Nanobody mutations against a DUF551 domain-containing protein

The surface that the nanobody covers on this DUF551 domain-containing protein is largely hydrophobic. Aromatic and aliphatic side chains project from its strands, joined by an isoleucine-rich loop and a proline-rich stretch near the end of the chain. All structures here are modeled, so every effect on binding is a prediction rather than a measurement.

Target sequence: MQWTSVKFQLPQPTKQVSWYIVNTDKGVGFAEFNPLTGFSNIVIIDNSQYFNLEITHWMPLPPPPSSN

Starting nanobody: QVQLVESGGGLVQAGGSLRLSCAASGFGFLILVMRWYRQAPGKEREWVAAIDVLLDTTYYADSVKGRFTISRDNAKNTVYLQMNSLKPEDTAVYYCNVLVYLQSNTLTDYWGQGTQVTVSA

In silico complex, binder last:
């Protein structure tokens, strides 16, 4: 898995994939991405709320398994 | 759905150690983060430690750094909290939390019932 800088490329969601691992100035987390509105619904590892998070990089999430 | 079973709490003298366990079970989810929280009487629940499952990185609250270690066992979907050099101020109910990615394309978290840790002077 490799980080992609938001300065180089934003996520290009495939049909059902809308969550990404994100690197932020407040730590690693997860976010939804909408091409019209950008990243949203950011969840940081410690579940803290932050104003004005800066997302610097992203990676796609693997899909949930169909069975464990 | 995800079910969590916590164990390992108890009474210990200051300076002692305890190891907490939390096992996650169920189907159709990807665990993203496993966390520990604690709540002392009359206080708000506070975050203690987390492990990012995909990146295998660990994070700690300042109050426990160097004393507590979070770890996991991939084969069993189990997270551990090794608590060393315990102090009376560590006395609390400890809660396991897991953040999961569901097949419904949602992220949600599940909470354990909690396990009591009491540290006597």
């Amino acid at each position: 898995m490799q980080w992609t800088s938001v300065k180089f490329q934003l996520p290009q969601p495939t049909k059902q994939v809308s969550w990404y691992i994100v690197n932020t100035d407040k730590g690693v987390g997860f976010a939804e991405f909408n091409p019209l509105t950008g990243f949203s619904n950011i969840v940081i590892i410690d579940n803290s709320q932050y104003f004005n998070l800066e997302i610097t990089h992203w990676m796609p999430l693997p899909p949930p398994p169909s069975s464990n | 759905q995800v079910q969590l079973v916590e164990s390992g709490g108890g009474l210990v003298q200051a300076g002692g150690s305890l190891r907490l366990s939390c096992a996650a079970s169920g189907f159709g989810f990807l665990i993203l983060v496993m966390r520990w929280y604690r709540q002392a009487p009359g206080k708000e629940r506070e975050w203690v430690a987390a492990i990012d499952v995909l990146l295998d990185t660990t994070y700690y609250a300042d109050s426990v750094k160097g004393r507590f270690t979070i770890s996991r066992d991939n084969a069993k979907n189990t997270v551990y909290l090794q608590m060393n050099s315990l102090k009376p101020e560590d006395t609390a109910v400890y809660y396991c939390n897991v953040l999961v990615y569901l097949q419904s394309n949602t992220l949600t978290d599940y909470w354990g019932q909690g396990t009591q840790v009491t540290v006597s002077a």

Numbering is sequential along each chain and follows no antibody scheme. At the start, binder L32, V33, L99 and L107 gather around target F30, while binder Y101 lies against target W19, L61 and P64. Binder R35, W47, D52 and Y59 meet the target loop from I45 to N47. Every mutation is in the binder, and each design is made from and compared with the parent sequence, meaning the best one so far.

Design 1 combines L32W in CDR1 with Y59M in CDR2. The leucine rests on target F30 and L61, and the tyrosine on target I45. The design ranks far lower than the parent sequence. No reliable binding pose emerges, so the new contacts are unknown. An indole may be too bulky for the leucine's space, though the loss of the tyrosine could also matter.

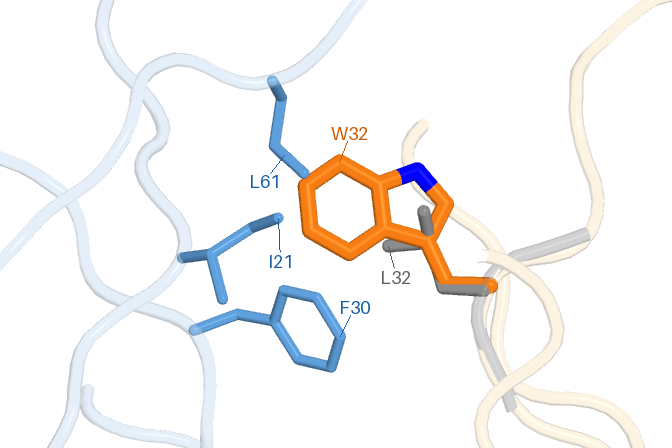
L32W overlaid on the parent pose near target I21, F30 and L61, with the old side chain gray, the new one orange and target residues blue. Each close-up shows one of several predicted models, with close polar atoms joined by dashes; the discussion ignores those that don't recur across predictions.

Design 2 makes G28T and L32K in CDR1, where the glycine grazes target P64 and P65 and the leucine sits against target F30 and L61. By the score, it is far inferior. The nanobody cannot be placed with confidence. Burying a charged lysine among hydrophobic groups is a plausible cost, and threonine may also restrict the loop's backbone.

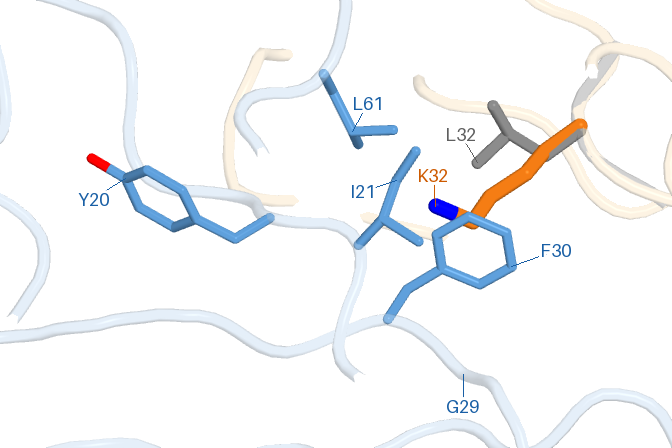
L32K overlaid on the parent pose near target I21, F30 and L61.

Design 3 pairs L30M in CDR1 with D52L in CDR2. The leucine contacts target P62 and P64, and the aspartate lies against target I45. This design ranks higher and becomes the parent sequence. Binder M30 keeps only target P64, while L52 holds target I45 and adds F30. Replacing a carboxylate with a hydrocarbon beside these nonpolar residues is the likely benefit, although neither mutation is tested alone.

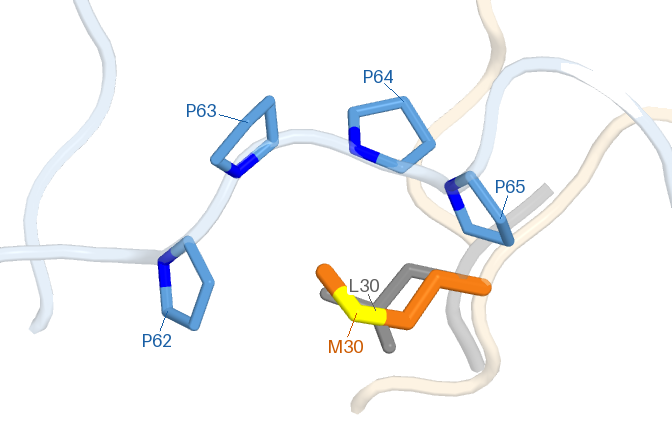
L30M beside target P62, P63, P64 and P65.

Design 4 changes CDR3 with N105D and L107F. The asparagine's backbone hydrogen-bonds to target W19, and the leucine touches target W19 and F30. The pair is expected to hurt. Binder D105 retains the backbone bond, meets target V17 and forms a salt bridge with target K15, while F107 adds target L61. These gains do not explain the result, which may reflect crowding or the cost of stripping water from aspartate.

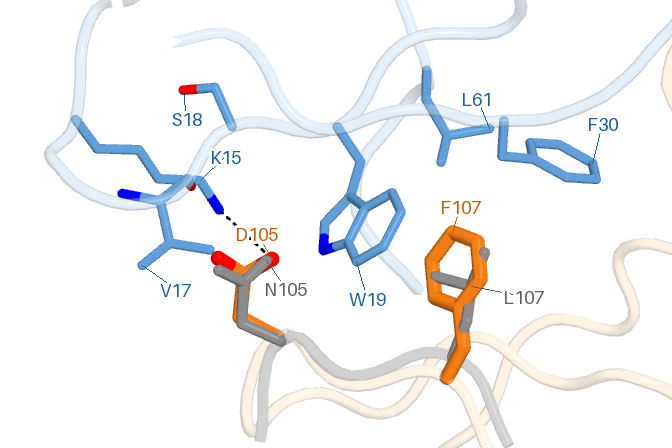
L107F and N105D with target K15, V17, W19, F30 and L61.

Design 5 carries Y101R and Q103Y in CDR3. The tyrosine spans target W19, L61, P63 and P64, and the glutamine hydrogen-bonds to the backbone of target P65. It ranks lower. Binder R101 keeps target L61 and P64 and bonds to the P62 backbone, but gives up W19 and P63. Binder Y103 trades the glutamine's bond for contact with target S67, and M30 leaves target P64. Arginine probably replaces the ring's packing only in part.

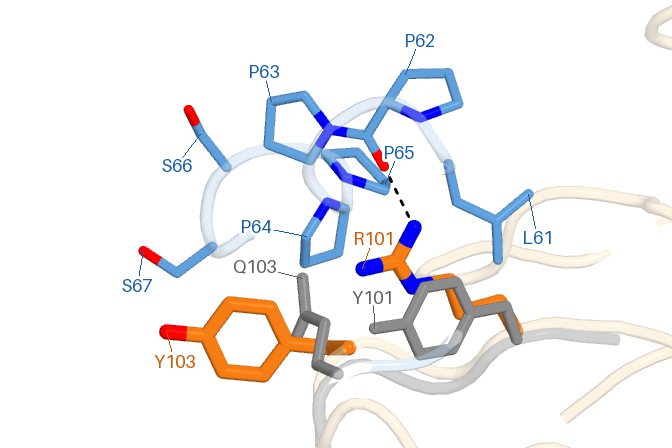
Y101R and Q103Y along target residues L61 to S67.

Design 6 introduces L102V and N105I in CDR3. The leucine only brushes target P64, and the asparagine bonds through its backbone to target W19. The result is inferior by the score. Binder I105 preserves that bond, V102 has no lasting contact, and Q103 loses its bond to target P65. Two beta-branched residues may shift the shape of the loop.

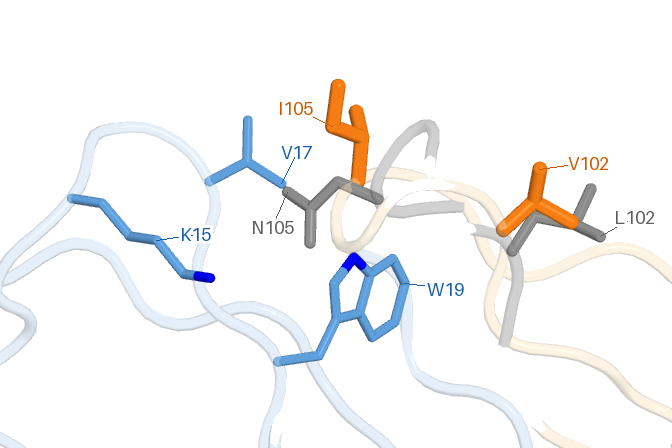
N105I and L102V with target K15, V17 and W19.

Design 7 combines M30L with Q103R. The methionine lies on target P64, and the glutamine bonds to the target P65 backbone. The ranking is essentially unchanged, and the parent sequence stays. Binder L30 now meets target P62, and R103 meets target S66. Both positions seem tolerant, unless opposing effects cancel.

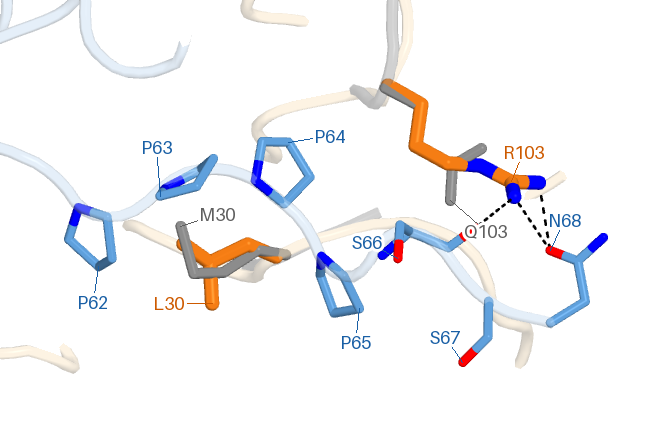
Q103R and M30L along target residues P62 to N68.

Design 8 makes F29Y in CDR1 and Y101T in CDR3. The phenylalanine hardly reaches target P65, whereas the tyrosine covers target W19, L61, P63 and P64. These mutations are expected to hurt greatly. Neither new residue keeps a steady hold on the target, and binder L54 loses target I21. Threonine is probably too short to bridge the strand and the prolines as the ring does.

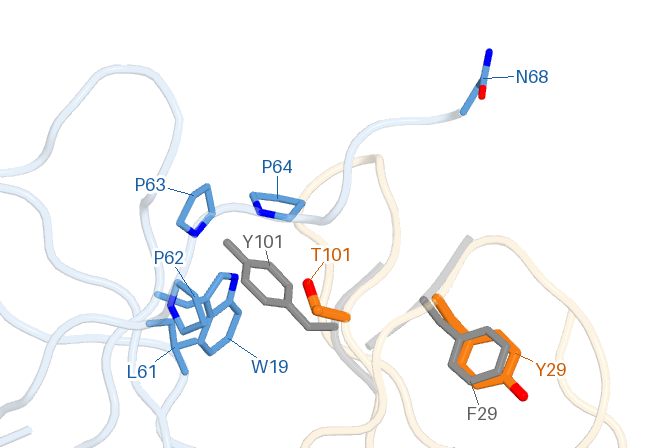
Y101T and F29Y with target W19, L61, P63 and P64.

Design 9 places F27W and L32M in CDR1. The phenylalanine skims target N68, and the leucine contacts target F30 and L61. It ranks below the parent sequence. Binder W27 finds no stable contact, while M32 keeps both partners. Binder M30 moves from target P64 to P62, and Q103 exchanges its bond to target P65 for contact with S67. The cost may lie in these shifts or in methionine's greater flexibility.

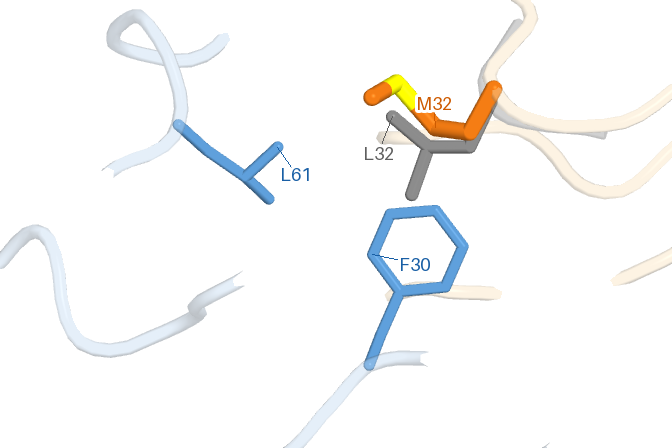
L32M beside target F30 and L61.

Design 10 pairs F29L in CDR1 with L54I in CDR2. The phenylalanine has marginal contact with target P65, and the leucine rests on target I21 and P62. The design is superior by the score, and both mutations carry forward. Binder L29 has no steady partner, I54 touches target M1 and I21, and Q103 gains target P64. Isoleucine's branching may fit this patch better, though an indirect effect of F29L is possible.

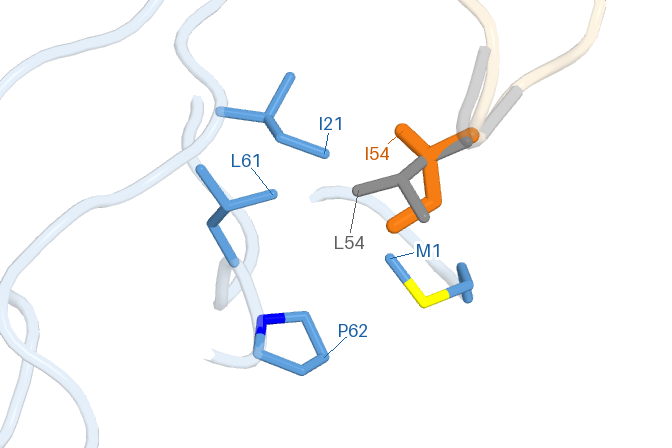
L54I among target M1, I21, L61 and P62.

Design 11 alters CDR2 with L52Y and Y59Q. The leucine touches target F30 and I45, and the tyrosine target V28 and I45. Together they are expected to hurt. Binder Y52 adds target I21 and V28, but Q59 only skims the surface. Also lost are binder R35's contact with target N47, I54's with target I21, and Y37's hydrogen bond to the target D46 backbone. The larger ring may displace its neighbors while glutamine leaves packing unfilled.

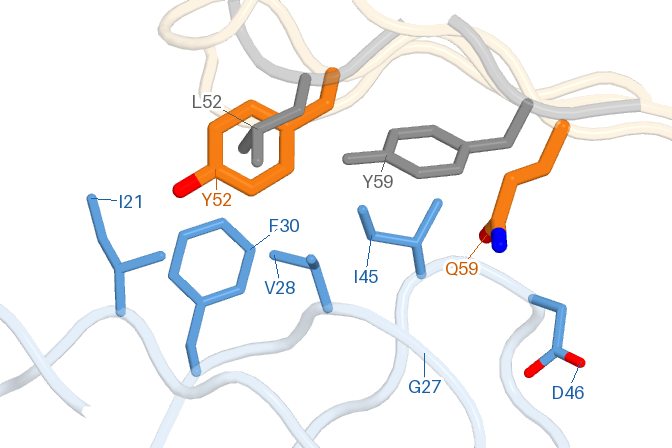
L52Y and Y59Q with target I21, V28, F30, I45 and D46.

Design 12 carries Y101L and Q103S. The tyrosine lies across target W19, L61, P63 and P64, while the glutamine touches target P64 and bonds to the P65 backbone. It ranks much lower. Binder L101 retains only target W19 and P64, S103 scarcely reaches target P64, and R35 loses target N47. Shortening both side chains probably leaves the proline-rich stretch poorly covered.

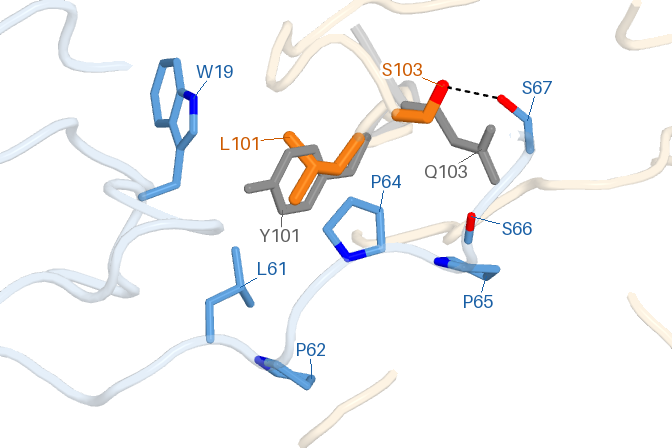
Y101L and Q103S with target W19, L61, P64 and P65.

Design 13 makes R35V in CDR1 and L102M in CDR3. The arginine hydrogen-bonds to the backbone of target I44 and I45 and leans on N47, while the leucine grazes target P64. By the score, this design is greatly inferior. Binder V35 makes only faint contact with target I45, and M102 remains peripheral. The likely cause is that valine's side chain has neither the reach nor the hydrogen-bond donors to hold the loop.

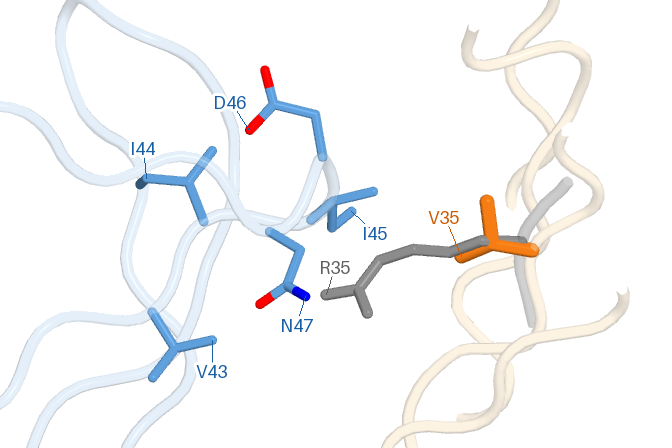
R35V beside target residues V43 to N47.

Design 14 introduces A50I in CDR2 and S104D in CDR3. The alanine just reaches target I45, and the serine has no consistent partner. The pair is expected to help and enters the parent sequence. Binder I50 settles against target I45 and D46, while D104 makes no steady contact. Binder L52 loses target I45, and Q103 loses target P64. Isoleucine plausibly fills spare room beside the loop, though a contribution from aspartate cannot be excluded.

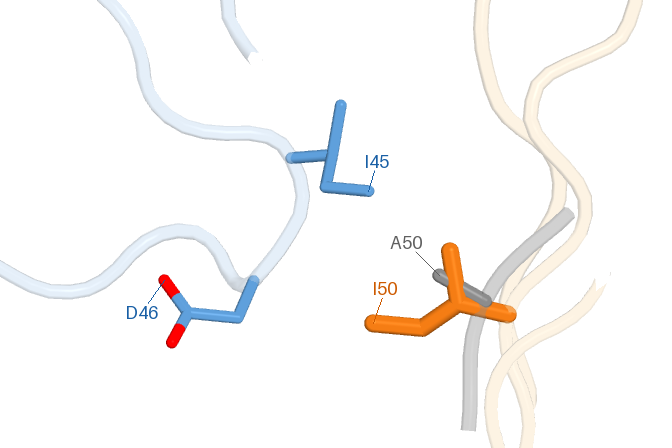
A50I beside target I45 and D46.

Design 15 changes two CDR3 leucines with L102A and L107E. The first brushes target P64, and the second lies on target W19 and F30. It ranks far lower. There is no dependable pose from which to read contacts. A carboxylate against two aromatic side chains would probably shed water with little compensation.

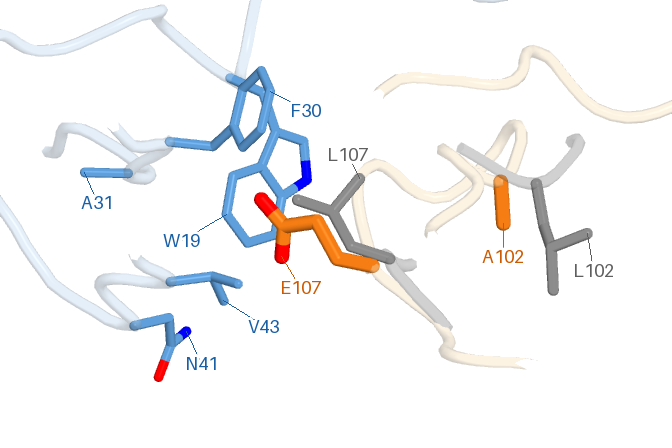
L107E and L102A overlaid on the parent pose near target W19, F30 and V43.

Design 16 makes L102N and L107Q, again replacing the leucine near target P64 and the one on target W19 and F30. The design is far inferior by the score. Its pose is also uncertain. Since glutamine is neutral, loss of hydrophobic packing at binder position 107 fits both results better than charge alone, although position 102 changes each time.

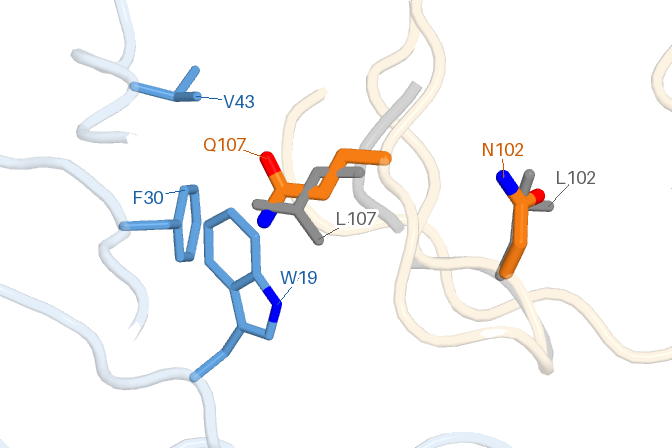
L107Q and L102N with target W19, F30 and V43.

Design 17 combines M30L and Y101L. The methionine contacts target P64, and the tyrosine target W19, L61, P63 and P64. This combination is expected to hurt. Binder L30 touches target P62 and P64, but L101 misses target L61 and P63. Elsewhere, binder L107 moves from target F30 to V43, R35 and I54 lose target N47 and M1 respectively, and Q103 gains target S66. Because M30L was part of a neutral pair in design 7, the missing ring is the likelier cause.

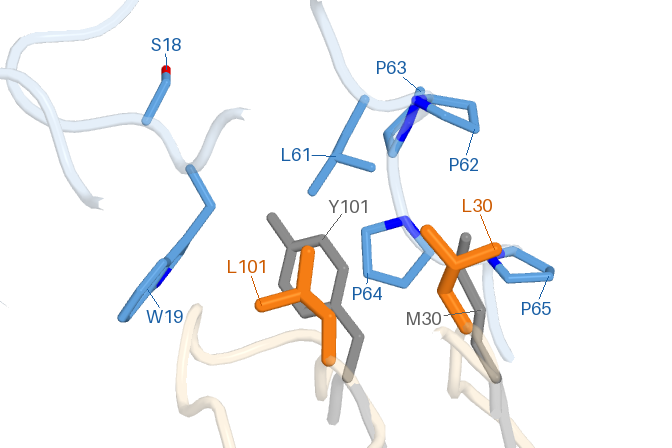
Y101L and M30L with target W19 and residues L61 to P65.

Design 18 carries L55K in CDR2 and N105D in CDR3. The leucine rests on target M59, and the asparagine now hydrogen-bonds to target S18 in addition to its backbone bond with W19. It ranks lower. Binder K55 still touches target M59, D105 keeps only the backbone bond, and M30 gains target P62. The lost bond to serine or the charge beside methionine could be responsible.

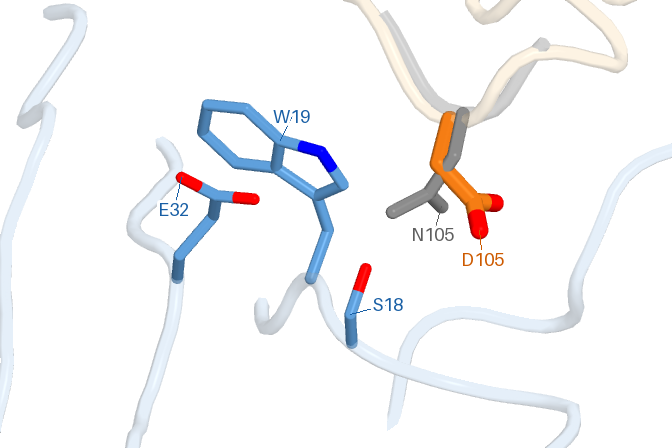
N105D near target S18, W19 and E32.

Design 19 places F27Y and R35E in CDR1. The phenylalanine has no stable contact, while the arginine bonds to the target I45 backbone and touches N47. The mutations are expected to hurt severely. Binder Y27 remains unengaged, and E35 only grazes target I45. Glutamate cannot donate a hydrogen bond to a backbone carbonyl and may also be repelled by target D46.

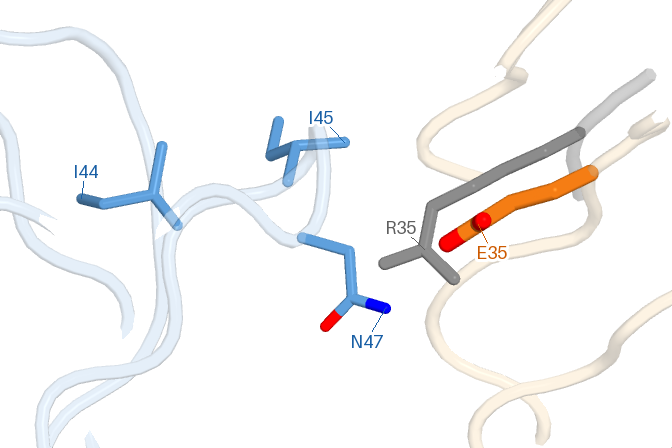
R35E beside target I44, I45 and N47.

Design 14 is the best overall. It carries F29L, L30M, A50I, D52L, L54I and S104D, ranks far higher than the starting nanobody, and has a confidently predicted interface.

Final sequence: QVQLVESGGGLVQAGGSLRLSCAASGFGLMILVMRWYRQAPGKEREWVAIILVILDTTYYADSVKGRFTISRDNAKNTVYLQMNSLKPEDTAVYYCNVLVYLQDNTLTDYWGQGTQVTVSA

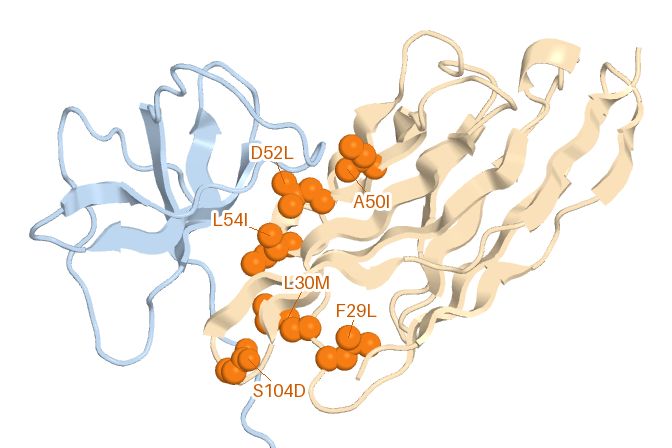
The final complex, with the target pale blue, the binder pale orange and side chains that differ from the start as orange spheres.

The predictions favor a binder that covers target W19 and F30 with moderately sized hydrophobic side chains. Binder L32, V33, L52, L99 and L107 surround target F30, and L107 also reaches W19. The ring of binder Y101 links target W19 to L61, P63 and P64, and every design that replaces it ranks lower. Binder I54 and L55 extend this nonpolar cover to target M1, I21, P62 and M59.

At the target's I45 loop, the favored arrangement is a long hydrogen-bond donor, binder R35, supported by packing from W47, I50 and Y59. Binder N105 supplies hydrogen bonds to target S18 and W19. Binder M30 and Q103 meet the target prolines but appear more open to substitution.

Since all mutations come in pairs, preferences at single positions remain inferences. With that limit, the predictions argue against charged or polar residues at binder position 107, departures from leucine at 32, short or acidic residues at 35, aspartate at 105 and loss of the ring at 101. They also favor leucine over larger aromatics at 52 and 107, even though the rings touch more of the target.